# Editing a nanobody against a DUF1905 protein

The target is a DUF1905 domain-containing protein from Nocardiaceae.

Target sequence: MLLSQAKFPPAAYRRCEAIVSDRIRFDGVLEPLTWGKNTYTIIRVPPRLVEAAELWPTRRIDGSIDGLRLNLGLNKADSTVLSGSFVYIGAGLQRRLGVAAGDLVSCEFEPADPDLVPVPEDLARAMEDASCTTVWERKGASDRRRLLMPIDNAARPQTRAERITRLVSSLIESEQTEG

Starting nanobody, numbered sequentially along the chain: QVQLVESGGGPVEAGGSLRLSCAASGRDIDEYSIAWFRQAPGKEREFLSVLTWRTGTTSIADSVKGRFTMSRDPAKITVYLQMNGLKPEDTAVYYCAAIGGPFKNYGQNDDGYADWGQGTQVTVSS

Every structure here is computed, and every verdict on binding reflects a prediction about the interface rather than a measurement.

## The CDR loops and the surface around W35

How does E31D + R54Y + Y106R, spanning all three CDRs, compare with the starting design, our first incumbent?

Result: A large predicted loss, with no reliable pose. In the incumbent, E31 hydrogen-bonds to the target's K37 backbone, R54 rests on its W35, and Y106 contacts its E54, R59, K76 and S85. Arginine at 106 could repel that R59 and K76, but no single edit can be blamed.

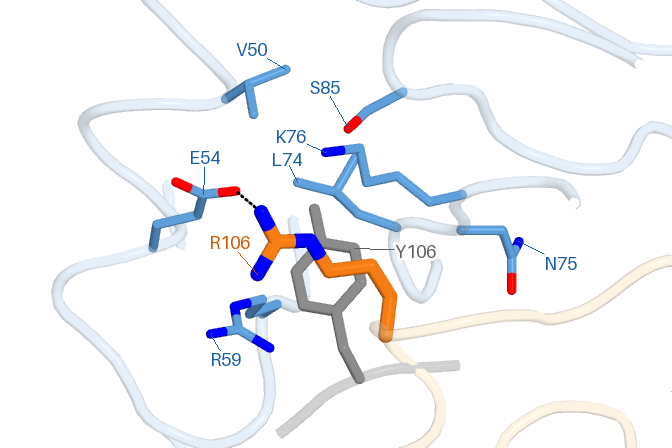
Y106R near target E54, R59, K76 and S85, with the old side chain gray, the new one orange and target residues blue. In every panel, a dashed line is a polar contact in that particular model; the description keeps to bonds found in a majority of the models.

What does P102N do in CDR3?

Result: It is predicted to be very damaging, and no dependable complex emerges. The proline packs against target W35, A77 and V81 while its backbone hydrogen-bonds to that of D78. Polar, flexible asparagine probably supplies neither the greasy surface nor the loop shape.

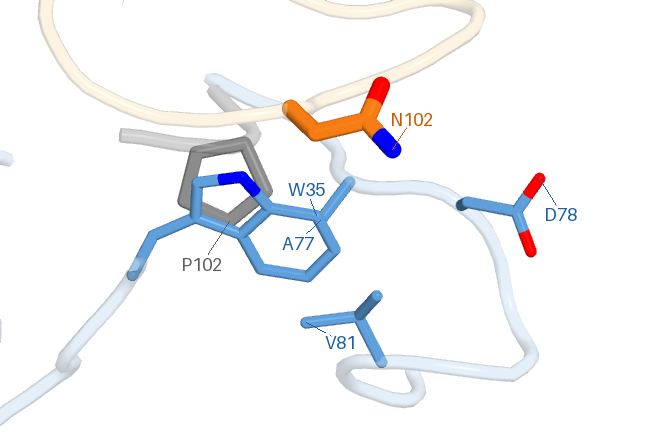
P102N with target W35, A77, D78 and V81.

How does T52R fare in CDR2?

Result: The predicted loss is large, and the pose becomes uncertain. Compact T52 lies against the target's W35, where a long, charged arginine may not fit.

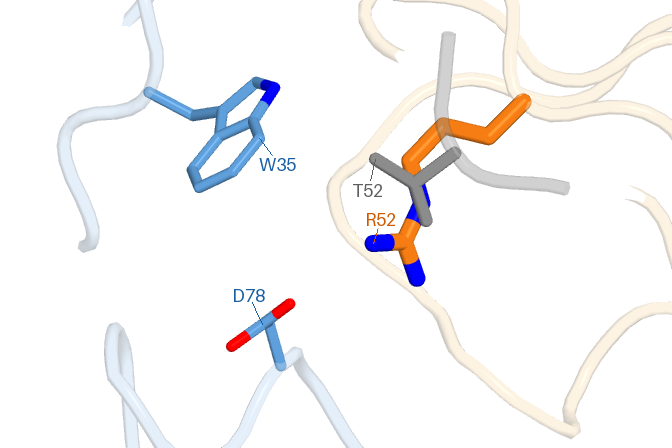
T52R with target W35 and D78.

What follows from G100N + F103L + Y106P in CDR3?

Result: Another large predicted loss, without a trustworthy pose. G100 only grazes target Y40, but F103 nestles among target L33, Y40, F86 and Y88. Leucine shrinks that contact, and proline removes Y106's hydrogen bonding. The edits' individual shares are unknown.

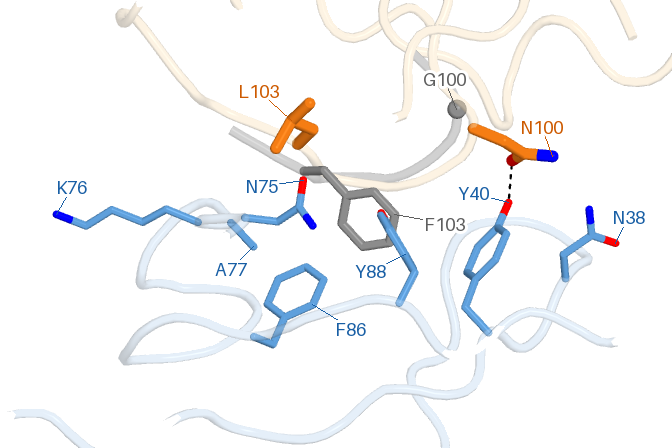
F103L and G100N with target Y40, F86 and Y88.

What about T52D in CDR2?

Result: This too is predicted to be very damaging, leaving the placement unresolved. Aspartate brings negative charge against the target's W35 and near its D78. Since both charges fare badly, a small neutral side chain seems to suit the site.

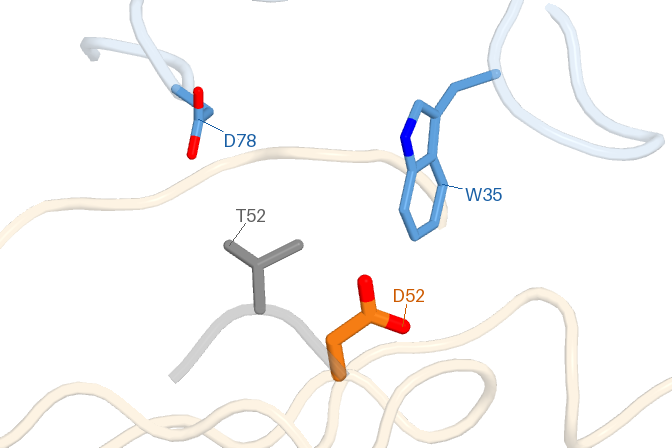
T52D with target W35 and D78.

## Charged patches on the target

What is the effect of Y106E in CDR3?

Result: A predicted gain, making this variant the incumbent. Glutamate gives up tyrosine's packing and its hydrogen bonds to target E54 and S85, but forms a salt bridge with target R59. The neighboring binder residue N105 also gains contact with target N75 and K76. Complementary charge appears to outweigh aromatic bulk here.

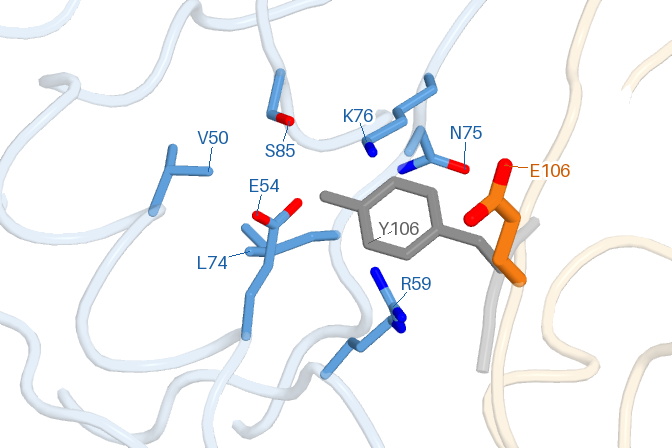
Y106E with target E54, R59, K76 and S85.

How does T55D fare in CDR2?

Result: The variant shows a large predicted loss. T55 hydrogen-bonds to the target's D78, whereas aspartate holds no lasting contact, and the binder's T57 loses its own bond to D78. Repulsion between the carboxylates is a likely cause.

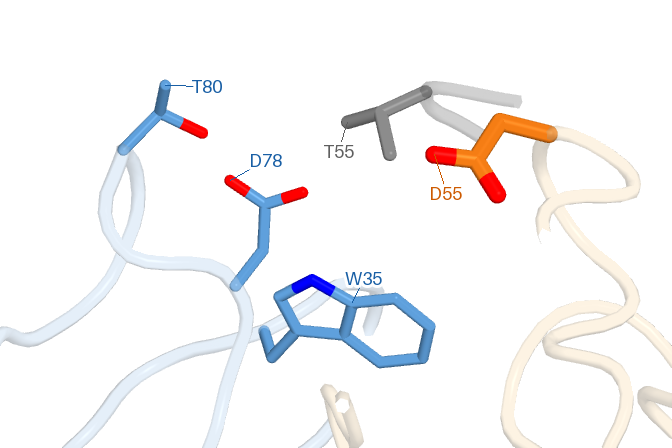
T55D with target W35, D78 and T80.

What does D111E do in CDR3?

Result: It is predicted to be tolerated, with essentially no change, so the incumbent stays. Either acid forms a salt bridge with target R60. Glutamate trades a hydrogen bond to the target's G73 backbone for packing on that residue, which binder N109 relinquishes. Charge seems to matter more than length.

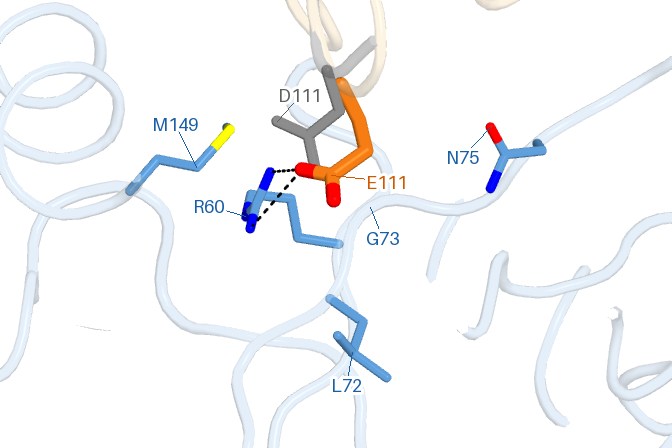
D111E with target R60, L72 and G73.

## CDR3 and its neighbors

What happens with P102W in CDR3?

Result: A large predicted loss follows, with no credible pose. Tryptophan is hydrophobic but probably too bulky for proline's place against target W35 and V81. Together with P102N, this suggests that proline's compact ring and backbone constraint matter.

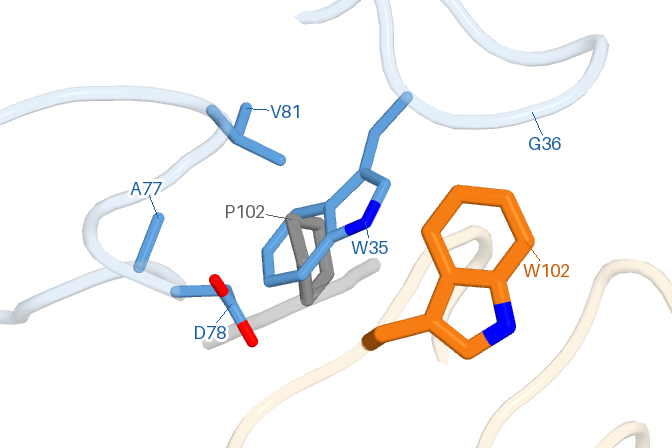
P102W with target W35, A77, D78 and V81.

How does Y113G, late in CDR3, compare?

Result: It is predicted to be damaging. Both residues merely brush target M149, so direct contact does not explain the loss. The pose shifts: binder N105 loses its hydrogen bond to target N75 and binder Q108 leaves target P57, although binder D110 gains a salt bridge with target R60. The tyrosine may support the loop's shape.

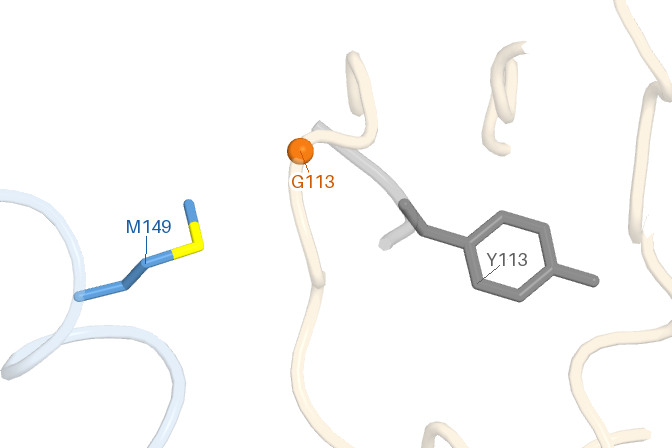
Y113G with target M149, the old binder laid onto the new pose.

What does F103R do in CDR3?

Result: The predicted loss is large. Phenylalanine packs among target L33, Y40 and F86, while arginine lies against N75 and Y88 instead. The binder's P102 also loses its backbone bond to target D78. This nonpolar patch apparently suits an aromatic ring much better than a charged group.

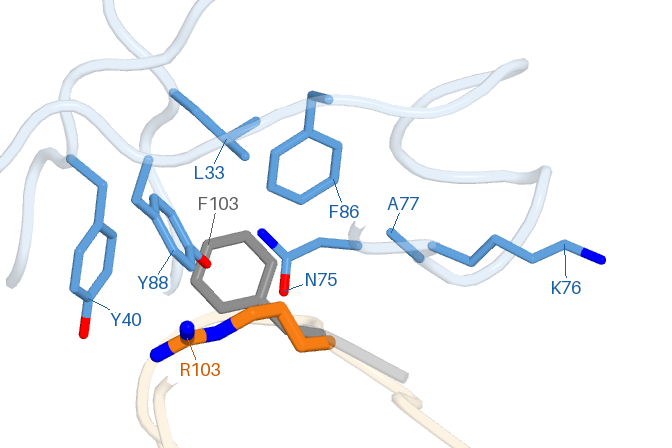
F103R with target L33, Y40, N75, F86 and Y88.

How does G101D fare in CDR3?

Result: It is predicted to be very damaging, and no firm pose is found. G101 hydrogen-bonds through its backbone to target Y40, a close approach that may leave little room for a side chain.

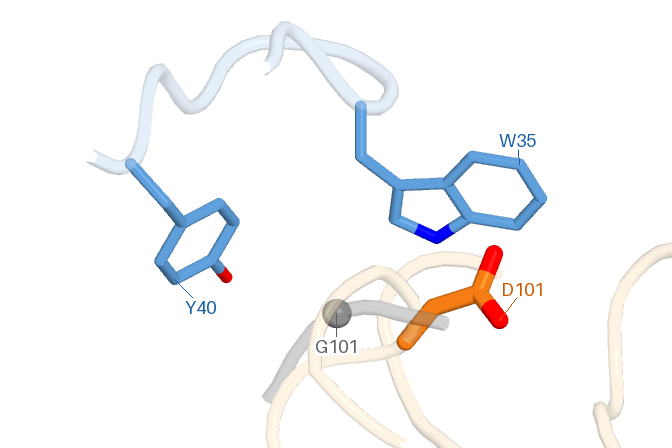
G101D near target W35 and Y40, the variant laid onto the earlier design's pose.

What comes of T57Q + N109D + A114N, across CDR2 and CDR3?

Result: A large predicted loss, with the docking uncertain. In the incumbent, T57 hydrogen-bonds to target D78, N109 touches target G73 and bonds to the L74 backbone, and A114 has no consistent contact. Disturbing either hydrogen bond could be costly, but the edits cannot be separated.

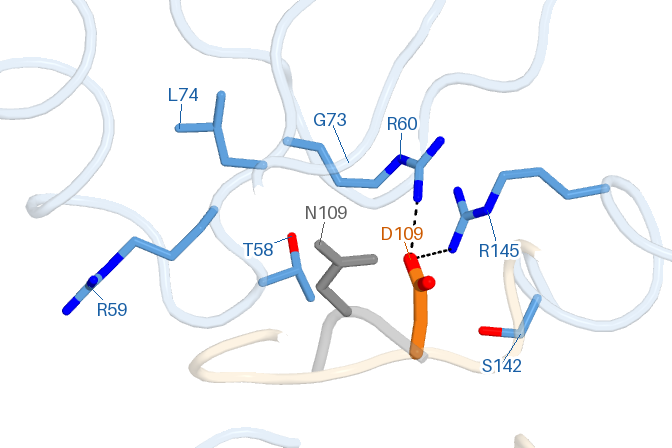
N109D with target R59, R60, G73 and L74.

## CDR2 and the middle of CDR3

How does R54G + T55Q + G100P, in CDR2 and CDR3, compare?

Result: The combination is predicted to be advantageous and becomes the incumbent, retaining E106. Glycine at 54 sheds most of the contact with target W35. The longer Q55, however, packs on target W35, D78 and V81 and hydrogen-bonds to T80. P100 only skims target Y40, though it might stiffen CDR3. Any of these could contribute.

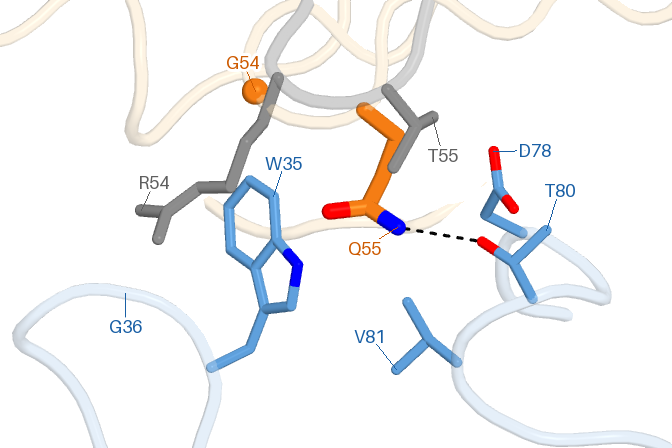
T55Q and R54G with target W35, D78, T80 and V81.

What is the effect of E106Q in CDR3?

Result: A large predicted loss. Glutamine keeps glutamate's size without its charge, loses the salt bridge to target R59 and only grazes K76. Binder T52, Q55 and F103 lose contacts too. This near match in shape strongly suggests that the negative charge is what makes E106 useful.

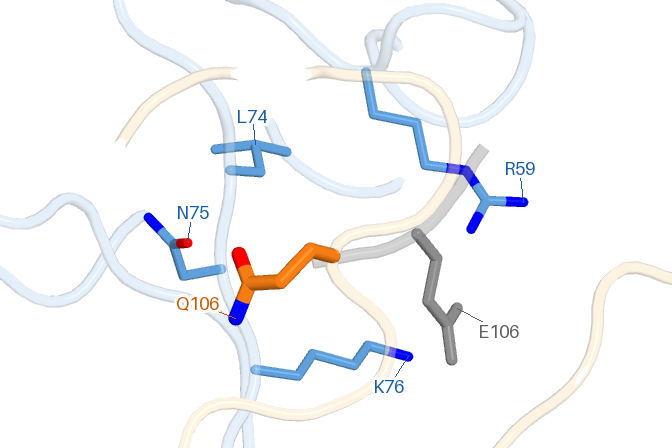
E106Q with target R59, N75 and K76.

What follows from Q55S + G101A + N105L, in CDR2 and CDR3?

Result: The set is predicted to be very damaging and yields no convincing pose. Serine lacks Q55's reach toward target W35 and T80, alanine may crowd the approach to target Y40, and leucine cannot make N105's side-chain hydrogen bonds near target N75. Which matters most is unresolved.

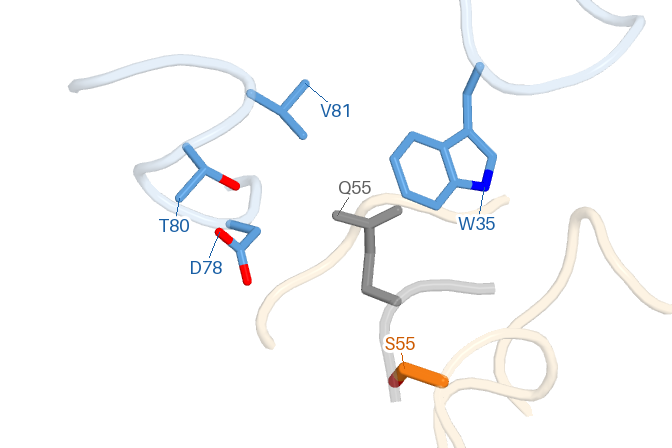
Q55S with target W35, D78, T80 and V81.

How does G54R fare in CDR2?

Result: A predicted gain, and this variant becomes the incumbent. The restored arginine packs on target W35, probably offsetting the loss of binder Q55's hydrogen bond to target T80. The earlier triple edit therefore likely owed its gain to T55Q, G100P or both.

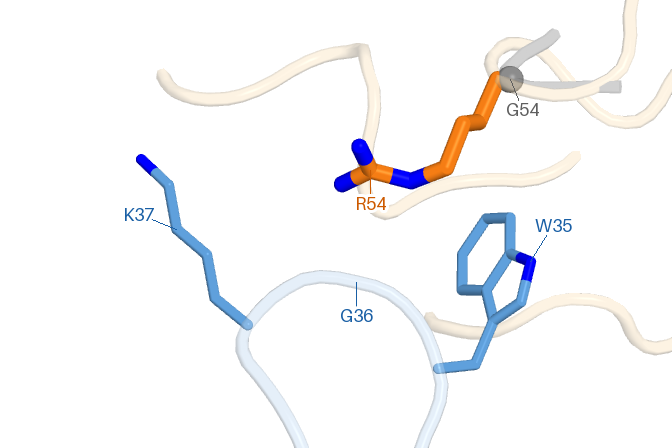
G54R with target W35, G36 and K37.

## The whole interface

The best design carries T55Q + G100P + Y106E. It shows a large predicted gain over the start, and its interface is modelled with confidence.

Its sequence: QVQLVESGGGPVEAGGSLRLSCAASGRDIDEYSIAWFRQAPGKEREFLSVLTWRQGTTSIADSVKGRFTMSRDPAKITVYLQMNGLKPEDTAVYYCAAIPGPFKNEGQNDDGYADWGQGTQVTVSS

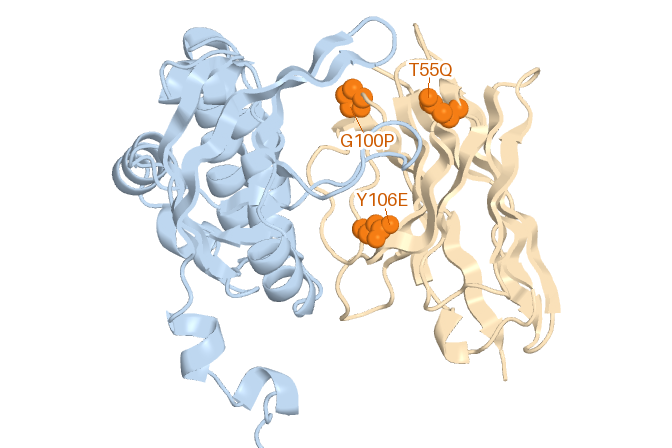
The final complex, target pale blue and binder pale orange, with side chains that differ from the start as orange spheres.

The predictions favor a binder that surrounds the target's W35 with small, neutral T52, long R54 and compact P102, while F103 sets an aromatic ring against target L33, Y40 and F86. They favor glycine at 101, whose backbone reaches target Y40, and neutral hydrogen-bond donors near target D78, as T52 and T57 provide. Q55 and P100 are supported only as a pair.

Toward the target's basic residues, the predictions favor acids: glutamate at 106 for R59, and aspartate or glutamate at 111 for R60. Binder D28 and D110 also pair with target K37 and R146, though neither was edited.

The changes to avoid, on these predictions, are charge at binder positions 52 or 103, aspartate at 55 or 101, replacing P102, neutralizing E106, and stripping away the Y113 side chain.